# Shaping an antibody against a bacterial PIN domain

A phenylalanine juts from a helix of our target, a bacterial PIN domain-containing protein, offering an aromatic ring on a surface otherwise rich in charged side chains. The binder is an antibody Fv, and each mutant is compared with the parent, meaning the best design so far. All structures and binding changes here are computed, and none has been confirmed by measurement.

Target sequence: MGQKRQTINRLPTVFIDSSVFFTAVNSPTGGSSKVFSLSREKFYLITSKVVLAETERNIRKKLLSFHLDRFFMLVNKLEVLEQLPNEKLIKKAEQAIVKKDAVILSEAKQAQADYLLTLDIKHFKTKKAKKFVMPTQIVTPKELLQ

Starting antibody: VH: EVQLVESGGGLVQPGGSLRLSCAASEFTFSTKAMSWVRQAPGKGLEWVSVINQLGRPFYADSVKGRFTISRDNSKNTLYLQMNSLRAEDTGVYYCARLRFGLLDYWGQGTLVTVSS VL: DIQMTQSPSSLSASVGDRVTITCQASQDVSNDLNWYQQKPGKAPKLLIFDVSNLLTGVPSRFSASGSGTDFTFTISSLQPEDIATYYCHQNLNFVSTFGQGTRLEIK

Co-folded model of the target and the binder:
């Protein structure tokens, strides 16, 4: 018996938003990238198709083709959520956060993630957004890694 | 509980073509990367191709330019178009689901025989 | 592509024996090294991921270790149901490869 015993599903669940994903692609040595490197070691990383689509659009608009290759490689480090959109929950989220971020906030809550990881602190780290998503904690890569 | 059922195998002459299908059920197909792995008779496993959740394909060097992986998320079906087939392509072709780069569920396979 | 070299290619052992299989990568695969079991007539299944992590439901007699290019898979006390071919697998990048396999038989 010399081996540690883990399942992929026993680790803290971290929902990756598009700001963190984009930054992990663009900055391979930063905190966002470090979180991805700890996939299946310290964190169970998840995201949604909405986040993937938004991130890909931003990479195609602002970055180079090799960044797109890195994006597709990083998708291999996470689970894409199976859940269908919950329109009722999204409408409630629009009361807690700006409309453009409501889908992401609702998806993190619907997934029952332990953490919602974001660099967009102005929109996500408000009293209303925090209350809406509880018990999910809204954190930055720096806060998650401490 | 996850089910993957391959079909489309058969006997084909060198230079011919086949299209394999894999019907997926009991999971959300569109959110998973999917892979083909083959096994020649009496031999080991050889990874062939993967298509990710966004439809981006990747191939082993041995099949680049000859094989095309694709998916139809509306039909929960994975495909492998195999062209310019060679004797060394003979084997059982498995469909497999990918999570974190790990092949966590496999079908039972479909036999492809390339022979004169 | 990264080449994975497994040894031995086959072995016979008695019930209760300790069995060891090695796997060597042609280049550093970090901790992206996994082990699969294929029983006769069946599709493969995942046993161990990221070098040493047993998948839920895998018996504790299975273990593995290593890093970089050199990896070892062990069955501490061989059981009759462990008759299978075992494969190492690297998934460092989106192109993955398997070892040639080790066929395990009971004497």
């Amino acid at each position: 018996m010399g081996q540690k015993r883990q399942t992929i599903n026993r680790l803290p669940t971290v929902f990756i938003d598009s700001s963190v994903f984009f930054t992990a692609v663009n900055s391979p040595t930063g905190g966002s990238s470090k979180v991805f490197s700890l996939s299946r070691e310290k964190f169970y990383l998840i995201t949604s198709k909405v986040v993937l689509a938004e991130t890909e659009r931003n990479i195609r608009k602002k970055l180079l083709s090799f960044h797109l290759d890195r994006f597709f490689m990083l998708v291999n480090k996470l689970e894409v959520l199976e859940q269908l959109p919950n329109e009722k929950l999204i409408k409630k989220a629009e009361q807690a956060i700006v409309k453009k971020d409501a889908v992401i906030l609702s998806e993190a809550k619907q997934a029952q993630a332990d953490y919602l990881l974001t660099l967009d602190i102005k929109h996500f780290k408000t009293k209303k957004a925090k209350k809406f998503v509880m018990p999910t904690q809204i954190v930055t890569p720096k806060e998650l890694l401490q | 509980e996850v089910q993957l059922v391959e079909s489309g195998g058969g006997l084909v002459q060198p230079g011919g073509s086949l299209r394999l299908s894999c019907a997926a059920s009991e999971f959300t197909f569109s959110t998973k990367a999917m892979s083909w792995v083959r096994q020649a008779p009496g031999k080991g496993l050889e990874w062939v191709s993967v298509i990710n959740q966004l439809g981006r394909p990747f191939y082993a060097d041995s099949v680049k330019g000859r094989f095309t992986i694709s998916r139809d998320n509306s039909k929960n079906t994975l495909y492998l178009q195999m062209n310019s087939l060679r004797a060394e392509d003979t084997g059982v072709y498995y469909c497999a689901r990918l999570r974190f780069g790990l092949l966590d569920y496999w079908g039972q396979g479909t036999l492809v025989t390339v022979s004169s | 592509d990264i080449q994975m070299t497994q040894s031995p290619s086959s072995l016979s052992a008695s019930v209760g024996d300790r069995v060891t299989i090695t796997c060597q990568a042609s280049q550093d695969v970090s901790n992206d090294l996994n082990w699969y079991q294929q029983k006769p007539g069946k599709a493969p299944k995942l046993l161990i991921f990221d070098v040493s992590n047993l998948l839920t439901g895998v018996p504790s007699r299975f273990s593995a270790s290593g890093s970089g290019t050199d990896f070892t898979f062990t069955i501490s006390s061989l059981q009759p149901e462990d008759i299978a071919t075992y494969y190492c697998h690297q998934n460092l990048n989106f192109v993955s490869t398997f070892g040639q396999g080790t066929r395990l038989e009971i004497k």

Numbering runs sequentially along each chain. At the start, heavy-chain L54 and R56 lie against that phenylalanine, the target's F72. Heavy-chain F100 nestles among target R40, Y44 and the stretch from K77 to E79. Heavy-chain K32 and R99 form salt bridges with the target's acidic loop at E79 and E82, while light-chain D32 and D50 pair with target R40.

1. Given heavy-chain G101K in CDR-H3, the model expects greatly diminished binding. The glycine only grazes target N76, and with lysine the antibody has no reliable docked position. A long side chain may not fit here, or the loop may need glycine's backbone freedom.

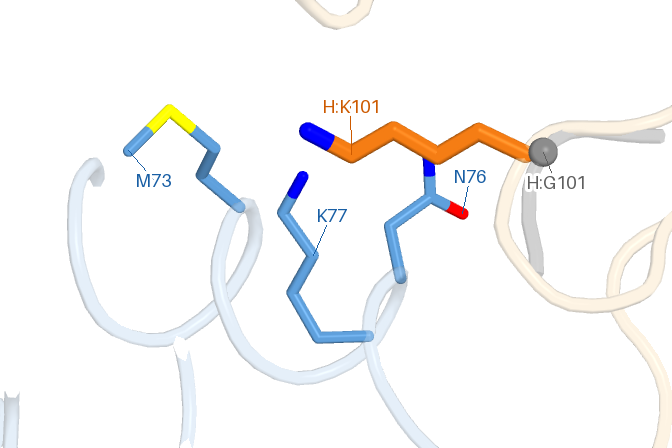
Heavy-chain G101K laid onto the parent's pose near target M73, N76 and K77, with the old side chain gray, the new one orange and target residues blue. These views use one predicted model apiece and draw its polar contacts as dashes; the text counts only contacts that most of the models share.

2. Once heavy-chain S30Y in CDR-H1 and L98Y in CDR-H3 are made, the predicted interaction is badly undermined. S30 hydrogen-bonds through its backbone to target K49, and L98 just brushes target N76. The mutant cannot be placed with confidence. Either ring could crowd its surroundings, but we cannot tell which replacement does the harm.

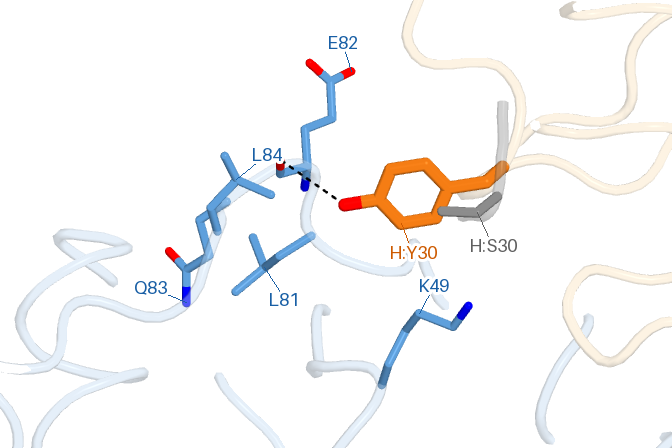
Heavy-chain S30Y beside target K49, L81 and E82.

3. Assuming the binder acquires heavy-chain G101Y, the modelled complex is far less stable. The glycine's light touch on target N76 again gives way to an uncertain pose. Since lysine and neutral tyrosine both fare poorly, bulk or backbone shape is a likelier cause than charge.

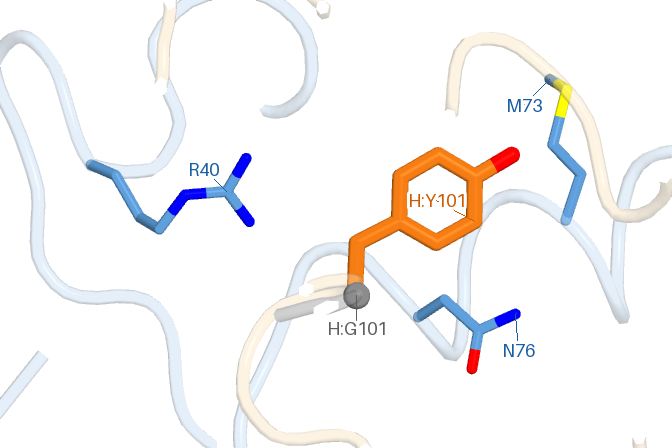
Heavy-chain G101Y near target R40, M73 and N76.

4. With heavy-chain L54W in CDR-H2, the model expects diminished binding. The leucine rests in a hydrophobic patch formed by target L52, F71 and F72, whereas the tryptophan mutant finds no convincing pose. Tryptophan is hydrophobic too, but its broad, rigid ring probably fits the patch less well.

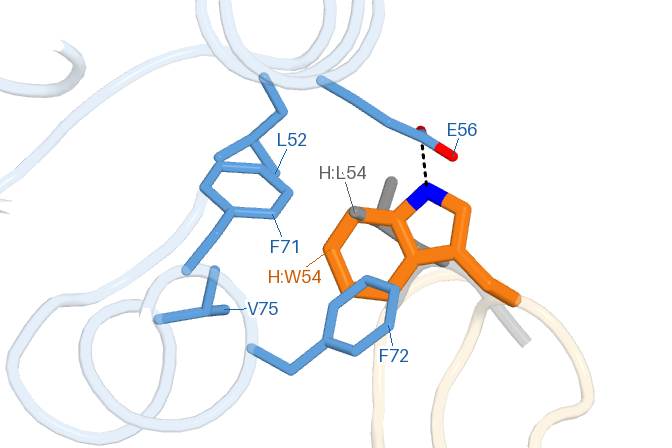
Heavy-chain L54W among target L52, E56, F71, F72 and V75.

5. Once light-chain N91G is made in CDR-L3, the predicted interaction is severely undermined. The asparagine has no lasting contact with the target, yet without it the docking becomes unreliable. The contacts do not explain this, though N91 may help hold the neighboring loops in shape.

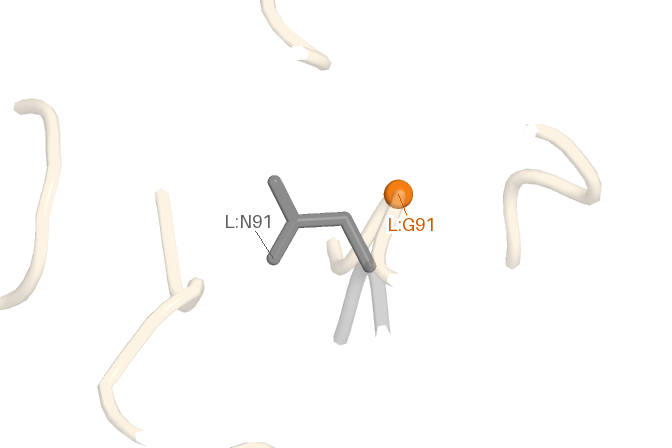
Light-chain N91G, with no target residue close enough to be drawn.

6. Assuming heavy-chain F58L in CDR-H2, the complex is predicted to be less stable. The phenylalanine only skims target F72, and with leucine there is no dependable pose. The ring may contribute more than so faint a contact suggests.

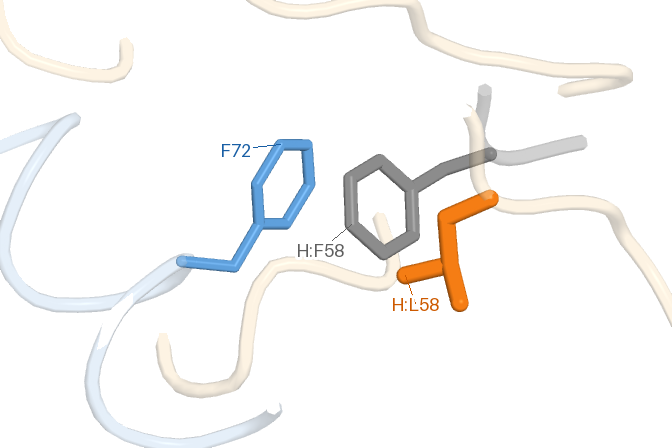
Heavy-chain F58L next to target F72.

7. Given heavy-chain L103M in CDR-H3 and light-chain N53R in CDR-L2, the model expects improved binding. Neither side chain at 103 keeps hold of the target. N53 grazes target K4 and Q6, whereas R53 lies along target R40 and hydrogen-bonds to its backbone, despite their like charges. Meanwhile, heavy-chain F100 leaves target I8, and light-chain L54 and S63 leave target Q3. The arginine's reach plausibly helps, but neither replacement is tested alone. Both carry forward in the new parent.

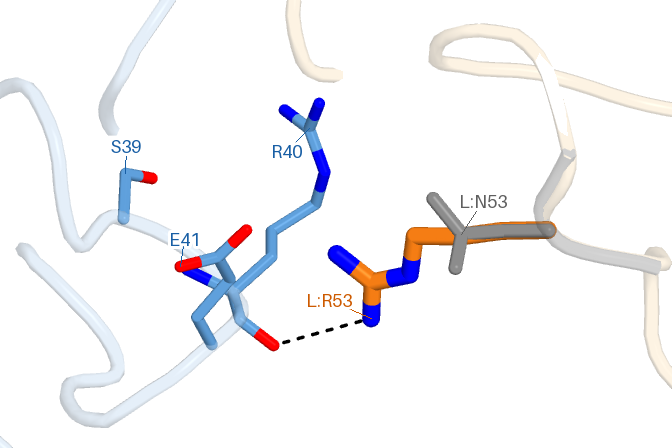
Light-chain N53R near target S39, R40 and E41, with the old binder laid onto the new pose.

8. Once light-chain L92R is made in CDR-L3, the predicted interaction stays about as it is in the parent. Leucine and arginine alike make only glancing contact with target M73, so this position seems too peripheral for the change to matter. The parent keeps its leucine.

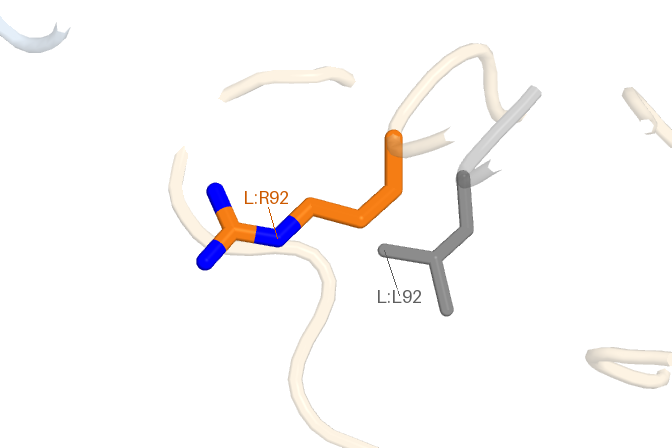
Light-chain L92R, with no target residue near enough to appear.

9. Assuming the binder acquires heavy-chain F100L in CDR-H3, the modelled complex is less stable. The phenylalanine sits against target R40, Y44, K77, L78 and E79. Leucine loses K77 but keeps the rest, adding contact with I8 and a backbone hydrogen bond to R40. Elsewhere, heavy-chain S30 gains a hydrogen bond to target K49 and light-chain S60 meets target Q3, while light-chain R53 stops lying along R40. The additions apparently cannot make up for a broad ring that fills this pocket.

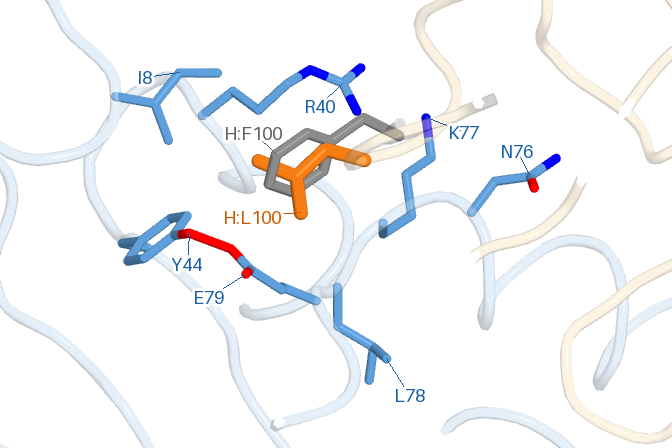
Heavy-chain F100L among target I8, R40, Y44 and N76 through E79.

10. Given heavy-chain N52F in CDR-H2, the model expects greatly improved binding. The asparagine hardly reaches target F72, but phenylalanine settles against both F72 and V75. Covering this hydrophobic helix face with a ring instead of a polar amide is the likely benefit. Heavy-chain L54 also gains contact with target A53, and S30 a hydrogen bond to target K49. The gain comes even though heavy-chain R56 loses its salt bridge to target E56 and light-chain R53 loses its packing against R40. This mutant becomes the parent.

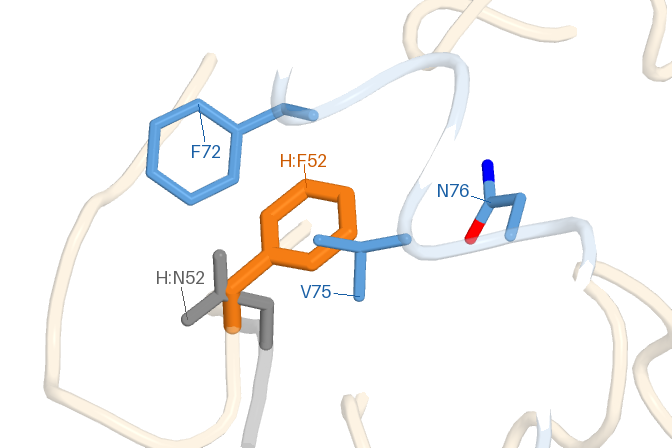
Heavy-chain N52F beside target F72, V75 and N76.

11. Once heavy-chain F58I is made, the predicted interaction is sharply undermined. In this parent F58 leans on target F72, and isoleucine makes no sustained contact. Heavy-chain F52 also slips off target V75, although light-chain R53 regains its packing against R40. Together with the leucine result, this suggests that position 58 needs the reach and flat face of a ring.

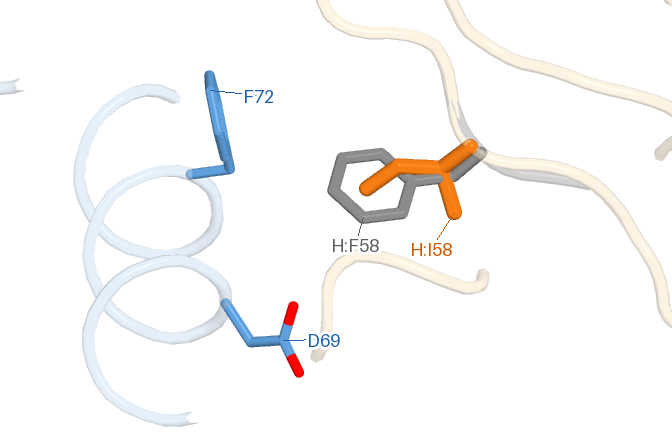
Heavy-chain F58I near target D69 and F72.

12. Assuming the present parent acquires heavy-chain F100L, the complex is predicted to be less stable. Leucine retains target R40, L78 and E79 but gives up Y44 and K77. Its backbone hydrogen-bonds to R40, and heavy-chain G101 gains a backbone-to-backbone bond with target N76. As before, extra hydrogen bonds do not seem to compensate for a less well filled pocket.

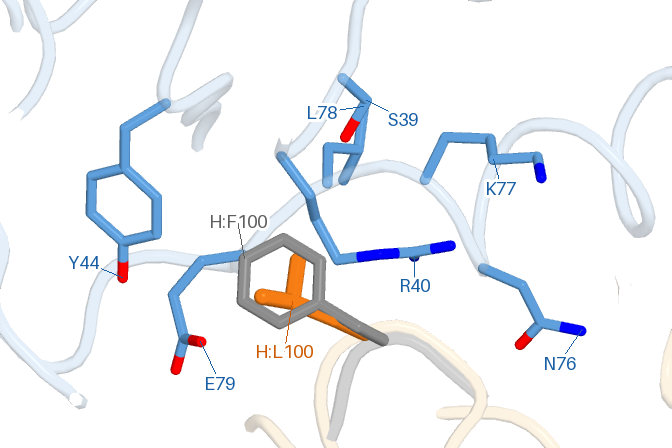
Heavy-chain F100L among target S39, R40, Y44 and N76 through E79.

13. Given heavy-chain T31S in CDR-H1 and F100G, the model expects diminished binding. Serine drops threonine's contact with target V80, stays against E82 and hydrogen-bonds to the backbone of L81. Glycine empties the pocket, leaving just a backbone bond to target R40. Heavy-chain T28 and K32 make further contacts with target E82, but Q53 and L54 lose target V80 and L52, respectively. The missing ring is the natural suspect given the leucine mutants, though the serine's share is unknown.

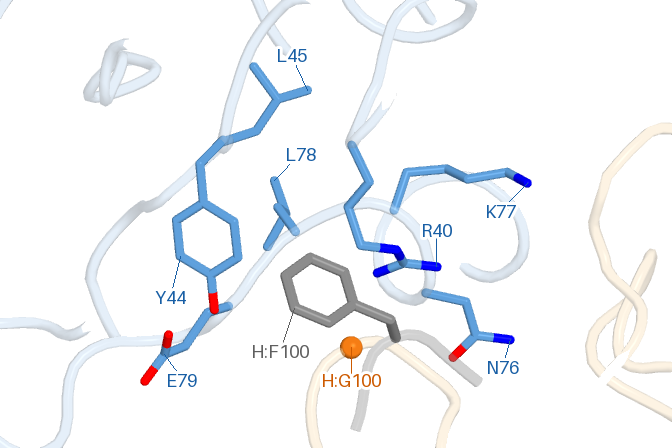
Heavy-chain F100G among target R40, Y44, L45 and N76 through E79.

14. Once heavy-chain K32R in CDR-H1 and light-chain D50Q in CDR-L2 are made, the predicted interaction is undermined. The lysine forms a salt bridge with target E82, and arginine extends this to E79. Neutral glutamine, however, trades aspartate's salt bridge with target R40 for a faint touch on S39 and R40. Heavy-chain T31 picks up target K49 and light-chain F49 picks up R40, while heavy-chain Q53 loses target V80. Losing the charge pair at R40 may outweigh these gains, but the two replacements cannot be judged separately.

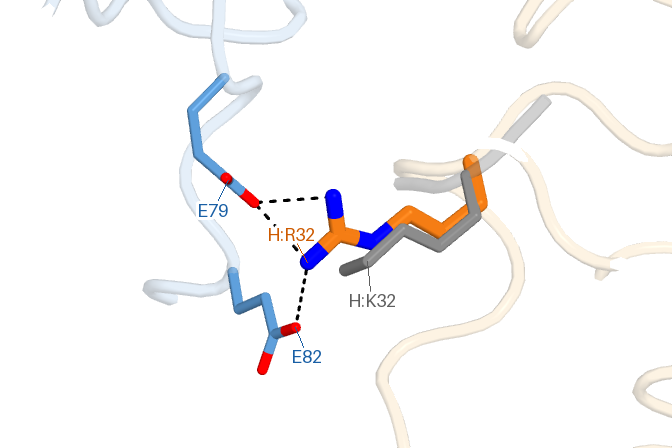
Heavy-chain K32R facing target E79 and E82.

The best design overall is mutant 10, which carries heavy-chain N52F and L103M and light-chain N53R. It is predicted to bind far better than the starting antibody, with a confidently modelled interface.

Final antibody: VH: EVQLVESGGGLVQPGGSLRLSCAASEFTFSTKAMSWVRQAPGKGLEWVSVIFQLGRPFYADSVKGRFTISRDNSKNTLYLQMNSLRAEDTGVYYCARLRFGLMDYWGQGTLVTVSS VL: DIQMTQSPSSLSASVGDRVTITCQASQDVSNDLNWYQQKPGKAPKLLIFDVSRLLTGVPSRFSASGSGTDFTFTISSLQPEDIATYYCHQNLNFVSTFGQGTRLEIK

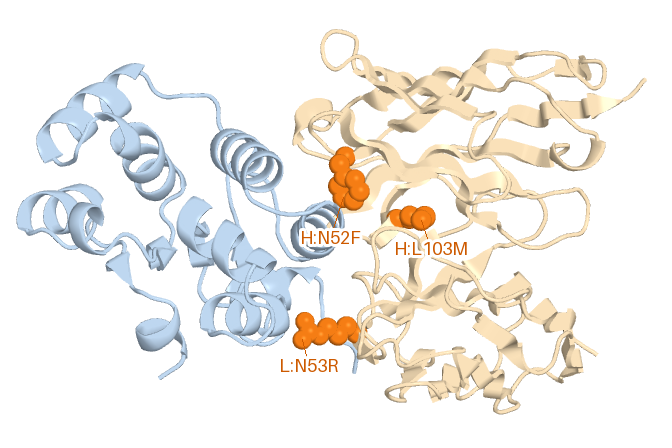
The whole final complex, with the target pale blue, the binder pale orange and the side chains that differ from the start as orange spheres.

What does this target want from a binder? Above all, the predictions favor aromatic rings in two places. Heavy-chain F52 and F58 cover the helix face at target F72, joined by light-chain F94, and heavy-chain F100 fills the pocket lined by target R40, Y44 and K77 to E79. Beside the helix patch, leucine at heavy-chain 54 suits target L52 and A53 better than tryptophan does.

Around these, the favored design matches charges: heavy-chain K32 and R99 meet target E82 and E79, and light-chain D50 and D32 meet target R40 and K77. Small polar side chains at heavy-chain 28 and 30 hydrogen-bond to target E82 and K49. Light-chain R53 reaches the backbone of R40, though its benefit is not separated from that of heavy-chain M103.

The predictions argue against shrinking the rings at heavy-chain 58 or 100, putting a large side chain at heavy-chain 101, or stripping light-chain N91 to glycine. Tyrosines at heavy-chain 30 and 98 are disfavored as a pair, as is heavy-chain K32R combined with light-chain D50Q.